# Designing a minibinder against a YokE-like PH domain

The target is a YokE-like PH domain-containing protein from Bacillota; the sequence shown may be a single domain of it. Its binding site combines an N-terminal strand, neighbouring loops and helical surfaces, with exposed hydrophobic side chains bordered by acidic ones.

Target sequence: MIINFFETAEGLDKRAVQGGIYHVELLKKGEEQAISLYIGESVWIIERCGIHLYAFFENPSYFGLTKIDLEDDSLILKFSFREKIEGKKSVLSIGKYKEAELRYIKEDNPITQLSTSDNQIRNIDEKVRRVQDEMKKFGFR

The starting minibinder has 77 residues and meets this site mainly through its first two helices.

Starting sequence: NDKKKRSKKIVEQMLKIIKRLIDEMKDYNIYSKTLIITLLKILNAISKIYKLDEEEKKIIKNLTKELKKLLKEIEKQ

Computed backbone of the complex, before any changes:
């Protein structure tokens, strides 16, 4: 598996050092469609995604993937910037982060999250089933 | 043998990402104790999960030293 961690042609995406919405996707080389895995928010996107990266590295089931998927170099786990949220997260601005996050959850339909919340699916077997079924649907397997 | 080769590719990518994140913290002069600790945990997990050659061990040792230095600098402020 290849990990694309905020990569651009010019290096690390500078937008990821600030606050906003980020996207975690599964791609396959030669396929046009992406599988949306997770939408999240942070005042420091790189910090939050570093935590996700550690959780995934300990157990690929964190994003519904398997050990076999880790050995497949045609698969790409992509972390990317989605939208900038102005200002630092505060009591007055916390609503902007949550509102934008929920909007993108509805738009992108990330399959490791509930459709009405930022919560990741707690049942590991269900999360793995959803991701593996979507991979079959899109011909990633 | 093929599994060791593929496992080394993911280790190489992880080490590059960790180095890039260290450089970004320095570039923007923005340090997170949480991120530094998380990167140290990733380096430790790599050492436990994968069979490393001497070059990879040296890289991990140097990155660990750099992260610990950054952590100490944050605690002085």
């Amino acid at each position: 598996m290849i990990i694309n961690f905020f990569e651009t042609a010019e290096g690390l995406d500078k937008r990821a050092v600030q606050g906003g919405i980020y996207h975690v996707e599964l791609l396959k080389k030669g396929e046009e469609q992406a599988i949306s895995l997770y939408i999240g928010e942070s005042v420091w996107i790189i910090e939050r995604c570093g935590i996700h990266l550690y959780a995934f590295f300990e157990n690929p089931s964190y994003f519904g993937l398997t050990k076999i998927d880790l050995e497949d170099d045609s698969l790409i786990l992509k972390f990317s910037f989605r939208e900038k949220i102005e200002g630092k997260k505060s009591v007055l601005s916390i609503g902007k982060y949550k509102e934008a996050e929920l909007r993108y959850i509805k738009e992108d339909n990330p399959i490791t999250q509930l459709s009405t919340s930022d919560n990741q699916i707690r049942n590991i077997d269900e999360k793995v089933r959803r991701v593996q079924d979507e991979m079959k649907k899109f011909g990633f397997r | 043998n093929d599994k060791k080769k593929r496992s080394k590719k993911i280790v190489e990518q992880m080490l590059k990402i960790i180095k890039r994140l260290i450089d970004e913290m320095k570039d923007y002069n923005i340090y997170s104790k949480t991120l530094i600790i998380t990167l140290l945990k990733i380096l430790n997990a790599i050492s436990k999960i994968y069979k490393l050659d001497e070059e990879e061990k040296k890289i991990i040792k140097n990155l660990t030293k750099e992260l610990k230095k950054l952590l100490k600098e944050i605690e002085k402020q």

Every structure and binding outcome here is a computational prediction, not a measurement. Each step makes one or more substitutions in the parent, the best design up to that point.

## The helical face and the nearby strand

### Step 1

Problem: Binder Lys41, in helix 2, rests against target Tyr54. What is the predicted effect of K41W on binding?

Solution: Neutral, so the parent stays. Tryptophan lies against the same tyrosine and finds no new partner. Lysine's hydrocarbon stem may already supply the packing this position offers.

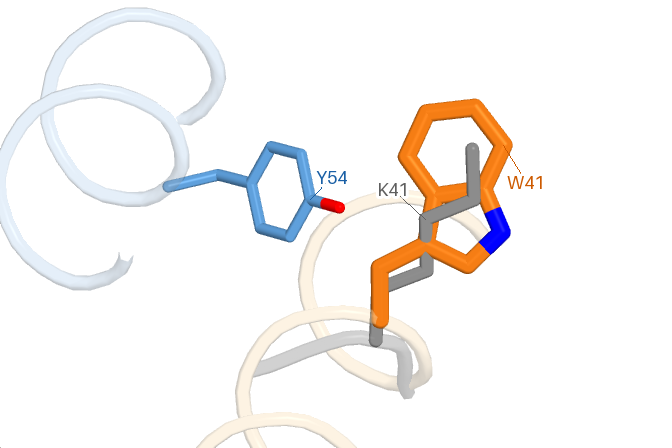
K41W beside target Tyr54, with the old side chain gray, the new one orange and target residues blue, as in all close-ups. In every panel, a dashed line is a polar contact in that particular model; the text follows the consensus of the predictions, so the two can differ.

### Step 2

Problem: Binder Arg20, in helix 1, forms a salt bridge with target Glu7 and leans on Leu12, while binder Lys41 meets target Tyr54. Is R20W with K41I a predicted gain or loss?

Solution: Seemingly a large loss, and the parent stays. The variant has no reliable modelled placement on the target. Tryptophan cannot replace arginine's charge pairing, a plausible cause, although K41I may contribute.

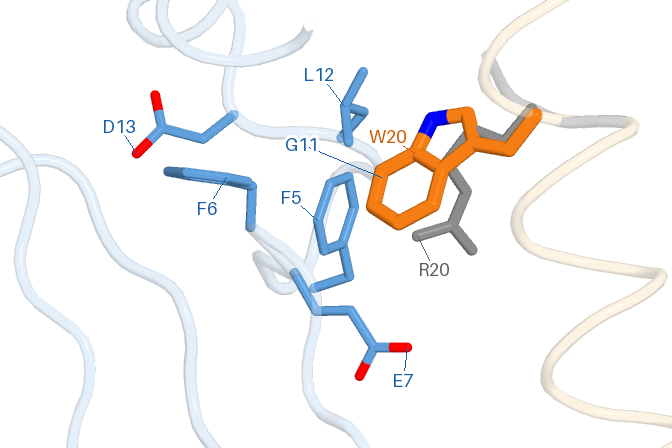
R20W overlaid on the parent's pose, near target Phe5, Glu7, Gly11 and Leu12.

### Step 3

Problem: Binder Leu21, in helix 1, packs against target Phe5. Going by the prediction, would we regret ordering L21I?

Solution: No, predicted binding improves, and this variant becomes the parent. Isoleucine keeps the contact with target Phe5 and also reaches Ile46. Branching closer to the backbone probably fits the space between these hydrophobic residues better.

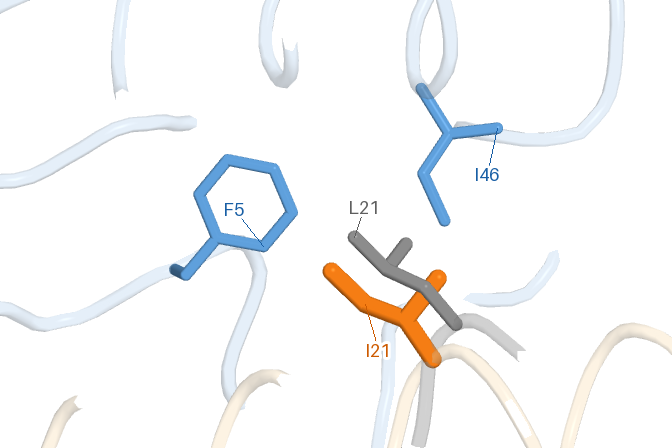
L21I with target Phe5 and Ile46.

### Step 4

Problem: Binder Met14, in helix 1, contacts target Ile3, Leu53 and Phe57, and binder Lys41 lies on target Tyr54. Does M14R with K41M give better predicted affinity than the parent has?

Solution: No, much poorer, so both are dropped. No dependable bound arrangement emerges. Placing arginine's charge among hydrophobic side chains is the likelier problem, since position 41 tolerates tryptophan, but neither substitution is tested alone.

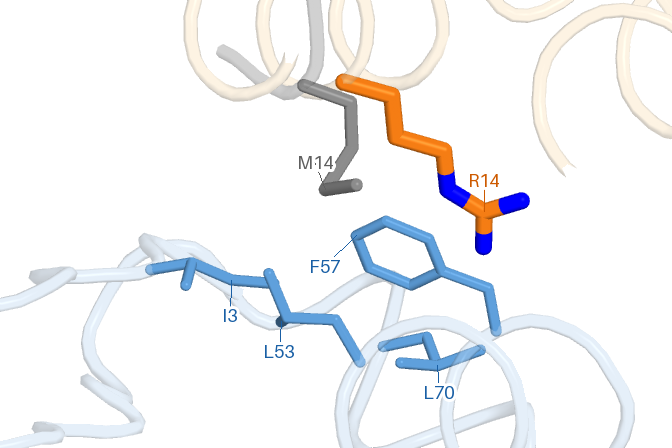
M14R among target Ile3, Leu53, Phe57 and Leu70.

## Around the target's N-terminus

### Step 5

Problem: Binder Ile10, in helix 1, sits against target Ile3 and Phe57. What does I10Q do to predicted binding?

Solution: The effect is negative, and the parent stays. Glutamine instead touches target Leu70 and hydrogen-bonds to its backbone, while binder Arg6 gains a hydrogen bond to the backbone of target Phe57. These polar contacts apparently do not repay the lost hydrophobic packing.

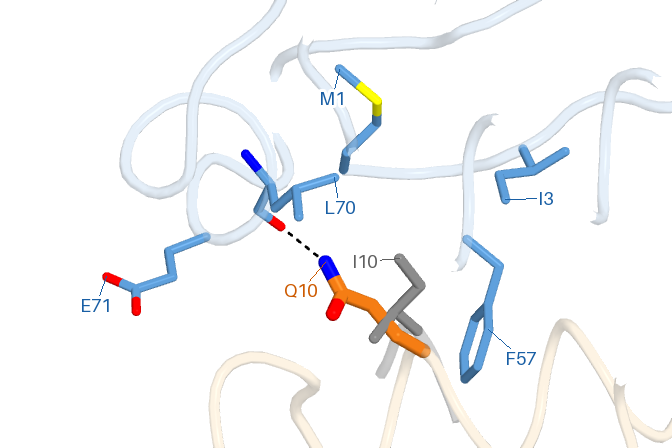
I10Q near target Met1, Ile3, Phe57, Leu70 and Glu71.

### Step 6

Problem: Binder Ile10 and Met14 both touch target Ile3 and Phe57, and Met14 also meets target Leu53. Would you call I10L with M14L a predicted gain or loss?

Solution: Seemingly neither; it is a wash, and the parent stays. Binder Leu10 retains target Ile3, while binder Leu14 retains target Leu53 and Phe57. The patch remains covered by hydrophobic side chains, which may be enough, though opposing effects could also cancel.

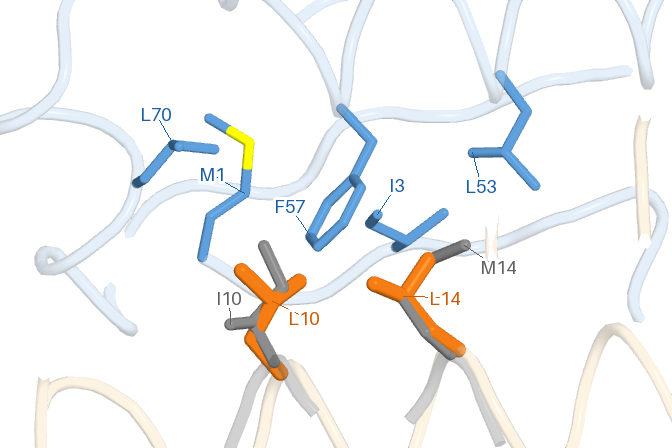
M14L and I10L with target Met1, Ile3, Leu53, Phe57 and Leu70.

### Step 7

Problem: Binder Gln13, in helix 1, touches target Ile2 and hydrogen-bonds to the backbone of Ile3. Is Q13L an order we would expect to regret?

Solution: Probably; predicted binding gets far worse, and the parent stays. The variant cannot be placed on the target with confidence. Leucine's side chain cannot hydrogen-bond, so it may cover the strand's polar backbone without satisfying it.

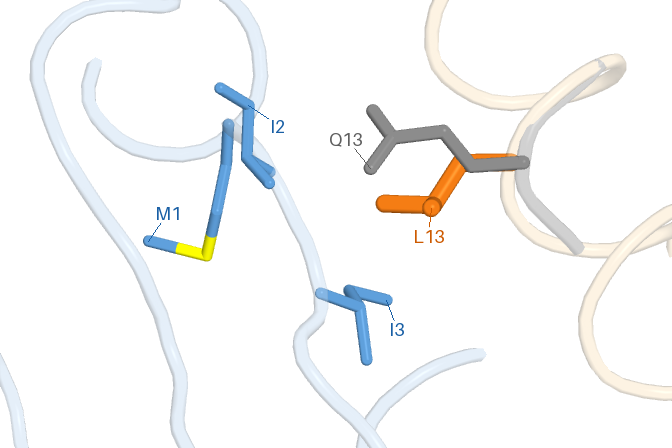
Q13L overlaid on the parent's pose, beside target Met1, Ile2 and Ile3.

### Step 8

Problem: Binder Ser7, in the loop before helix 1, grazes target Leu70. Binder Lys9, in that helix, packs against target Ile2 and Asp73. Does S7R with K9E raise predicted affinity above the parent's?

Solution: No, it falls sharply, and neither is kept. The modelled complex has no trustworthy arrangement. Glutamate could be repelled by target Asp73, or arginine could crowd the Leu70 region; the pair does not separate these possibilities.

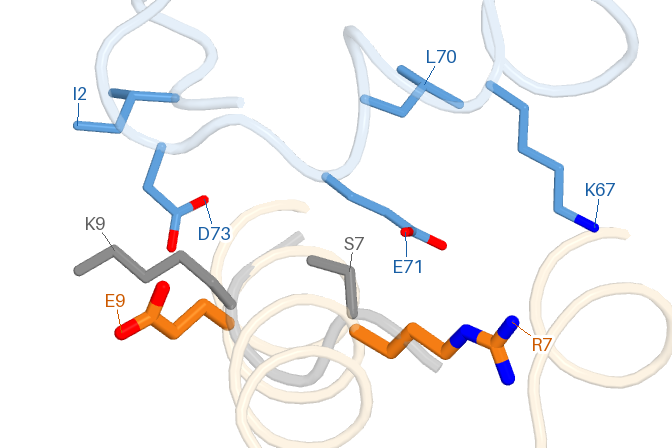
K9E and S7R overlaid on the parent's pose, near target Ile2, Lys67, Leu70, Glu71 and Asp73.

## The edges of the site

### Step 9

Problem: Binder Tyr28, at the end of helix 1, lies against target Lys14. How does Y28T affect predicted binding?

Solution: Neutral, so tyrosine stays. Threonine makes no lasting target contact, but binder Glu24 and Asp27 now form salt bridges with target Lys14. These may compensate for the missing ring.

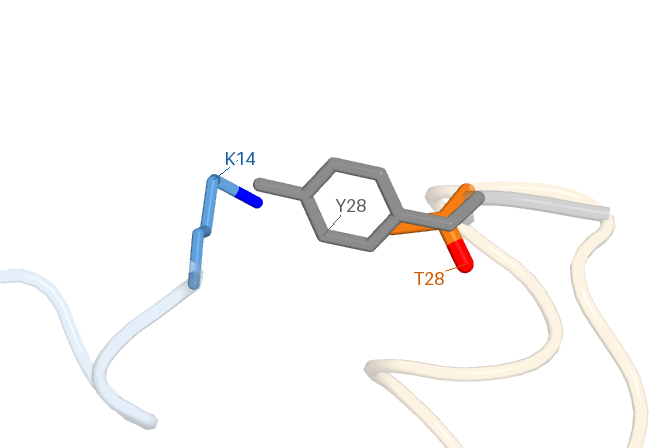
Y28T near target Lys14.

### Step 10

Problem: Binder Ile49, in helix 2, touches target Phe57. Is I49F a gain or a loss in the prediction?

Solution: Seemingly neither, and the parent stays. The new ring has no consistent contact with the target. Losing the isoleucine contact costs little, suggesting that this position is peripheral.

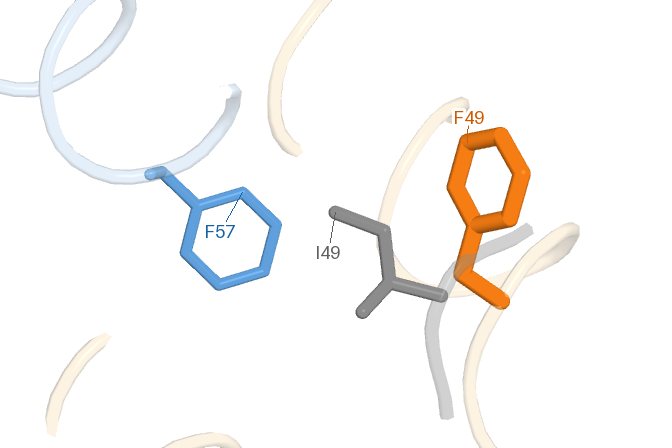
I49F near target Phe57.

### Step 11

Problem: Binder Glu24, in helix 1, packs against target Leu12. Would ordering E24V be a cause for regret, as predicted?

Solution: No, predicted binding improves greatly, and this variant becomes the parent. Valine touches the same leucine, so a new partner does not explain the gain. More likely, a compact hydrophobic side chain suits this surface better than a carboxylate, which is costly to shield from water.

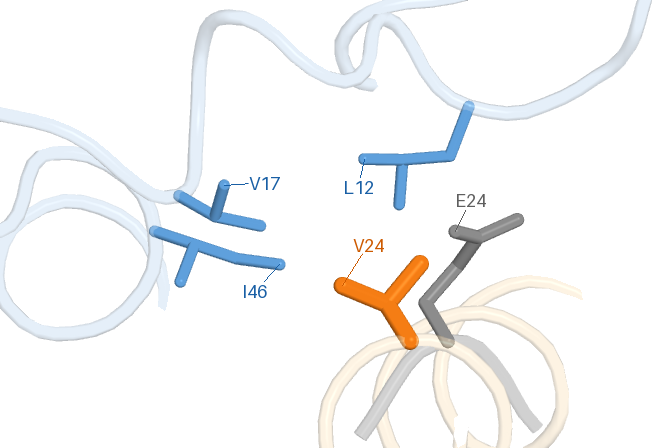
E24V with target Leu12, Val17 and Ile46.

### Step 12

Problem: Binder Lys5, in the N-terminal loop, has no stable target contact, while binder Tyr28 now touches target Lys14 and Val17. Does K5Y with Y28W offer better predicted affinity than the parent?

Solution: No, far poorer, and the parent stays. Binder Tyr5 finds no steady partner, and Trp28 keeps target Lys14 but loses Val17. Binder Ile49 also loses target Phe57. The larger ring may shift the binder, but these modest contact changes do not explain so large a drop or show which substitution causes it.

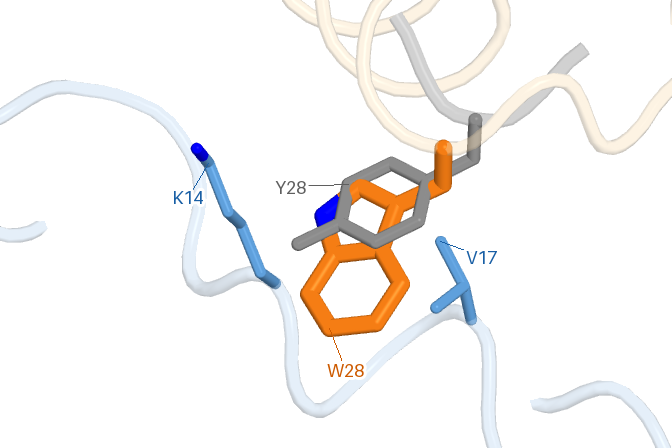
Y28W with target Lys14 and Val17.

## The binder's N-terminal region and second helix

### Step 13

Problem: In this parent, binder Ile10 touches target Ile3, and binder Ile42, in helix 2, touches target Tyr54. What is the predicted effect of I10L with I42M?

Solution: Positive, and both enter the parent. Binder Leu10 contacts target Ile3, Phe57 and Leu70, while binder Met42 spans target Leu53 and Tyr54. Binder Lys9 also gains a salt bridge with target Asp73, and binder Val24 reaches target Ile46. Fuller hydrophobic packing probably helps. However, I10L was also part of the neutral pair in step 6, and neither substitution earns the credit alone.

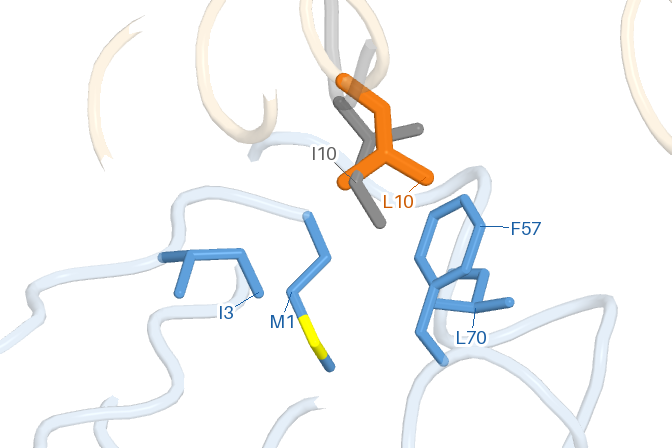
I10L with target Met1, Ile3, Phe57 and Leu70.

### Step 14

Problem: Binder Asp2, in the N-terminal loop, makes no persistent target contact. Should we expect D2P to be a gain or a loss for binding?

Solution: Seemingly a wash, so the parent stays. Proline also stays clear of the target. Removing a charge and restricting the backbone apparently matter little this far from the interface.

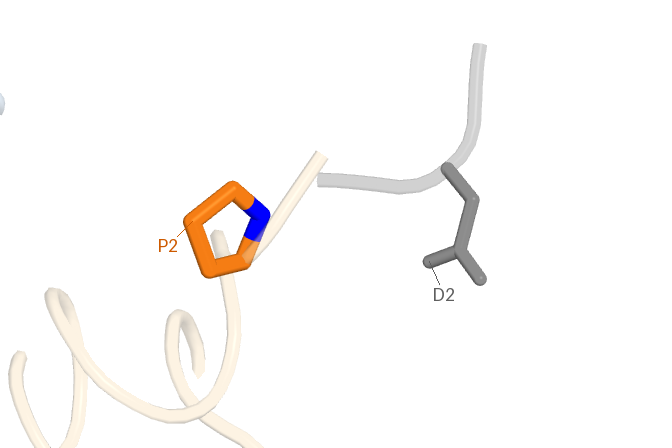
D2P, with the parent overlaid on the new pose and no target residue close enough to draw.

### Step 15

Problem: In helix 2, binder Thr38 packs against target Ile51 and Tyr54, while binder Ile49 only brushes target Phe57. Would the predictions make us regret ordering T38L with I49L?

Solution: Probably; modelled binding is much worse, and both are dropped. Binder Leu38 adds target Gly50 to its contacts, and Leu49 still just brushes target Phe57. Binder Arg6 and Lys9 pick up packing against target Glu71 and Asp73, respectively. The added contacts do not account for the loss. Leucine at 38 may be too bulky against the target helix, though it is not tested alone.

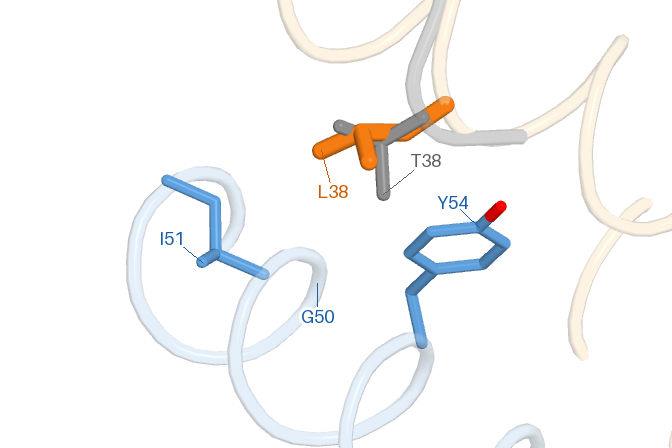
T38L with target Gly50, Ile51 and Tyr54.

### Step 16

Problem: Binder Lys9 forms a salt bridge with target Asp73. Does K9V give better predicted affinity than the parent has?

Solution: No, about equal, so lysine stays. Valine packs against target Asp73, and binder Lys16 gains a salt bridge with target Glu7. Binder Gln13 loses its packing on target Ile2 and its hydrogen bonds to the backbone of Met1 and Ile3. The changes may offset one another, and neither the original salt bridge nor those hydrogen bonds appear indispensable here.

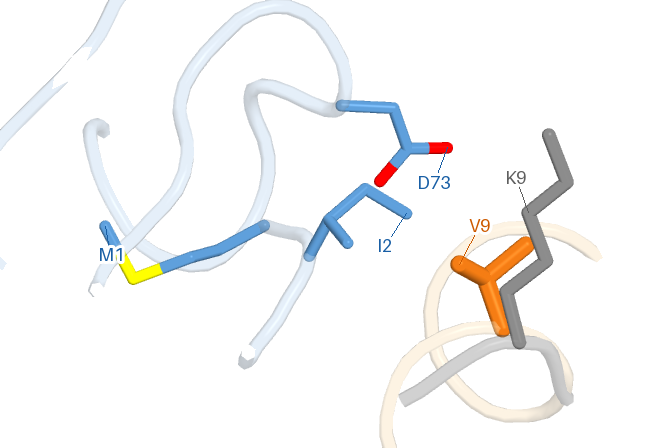
K9V near target Met1, Ile2 and Asp73.

### Step 17

Problem: Binder Ser7 lightly touches target Glu71. Binder Gln13 packs against target Ile2 and hydrogen-bonds to the backbone of Met1 and Ile3. What is the predicted effect of S7N with Q13S?

Solution: Positive, and both are kept. Binder Asn7 hydrogen-bonds to the backbone of target Leu70, while binder Ser13 packs against target Ile3 and bonds to its backbone. Binder Leu10 gains a backbone-to-backbone hydrogen bond with target Met1, and binder Lys16 pairs with target Glu7. Binder Lys9 trades its salt bridge with target Asp73 for packing, and binder Thr38 loses target Ile51. The shorter serine may let helix 1 approach the strand while asparagine anchors the loop, but their contributions are not separated.

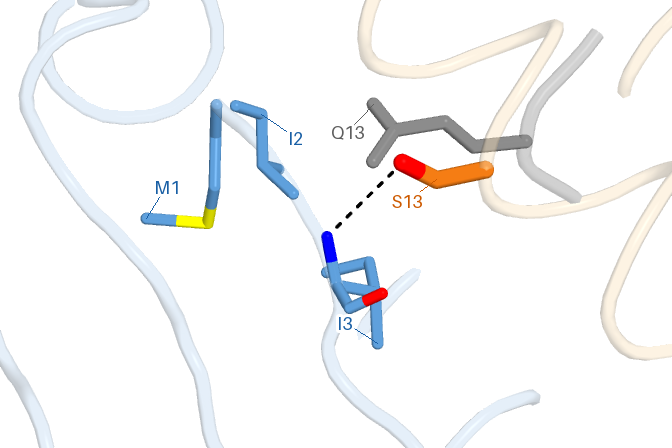
Q13S beside target Met1, Ile2 and Ile3.

## The assembled interface

The design from step 17 is the best overall, carrying S7N, I10L, Q13S, L21I, E24V and I42M. Its predicted binding is far better than the starting design's, and its interface is modelled with confidence.

Final sequence: NDKKKRNKKLVESMLKIIKRIIDVMKDYNIYSKTLIITLLKMLNAISKIYKLDEEEKKIIKNLTKELKKLLKEIEKQ

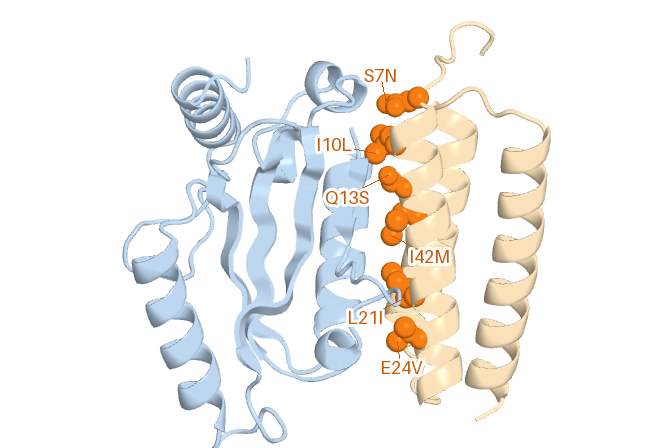
The final complex, with the target pale blue, the binder pale orange and side chains that differ from the start as orange spheres.

## What this target wants from a binder

The predictions favor a continuous hydrophobic face on helix 1. Binder Leu10, Met14 and Ile17 together cover target Ile3, Phe5, Leu53, Phe57 and Leu70. Compact, branched Ile21 and Val24 extend that face over target Phe5, Leu12 and Ile46, and they have the clearest support from single substitutions.

On helix 2, binder Thr38, Lys41 and Met42 cover target Tyr54, while Ala45, Ile46, Ile49 and the following Tyr50 surround target Phe57. Binder Ile30, Ser32 and Leu35 meet target Trp44, with Ser32 hydrogen-bonding to target Glu47; these three positions are untested.

Around this core, the predictions favor modest polar side chains facing the target's backbone, as with binder Asn7 and Ser13. The final model also places positive charges beside target acids: binder Lys16 and Arg20 at Glu7, and binder Lys5 at Glu71.

The predictions argue against glutamine at binder position 10, leucine at 13 and glutamate at 24. With less certainty, because the evidence comes from paired substitutions, they disfavor arginine at 14, glutamate at 9, and added bulk at 7, 20, 28 or 38 in the form of arginine, tryptophan, tryptophan and leucine, respectively. Larger rings at 41 and 49 bring no predicted benefit. Overall, the predictions favor side chains that match the local shape and polarity over ones that merely add contacts.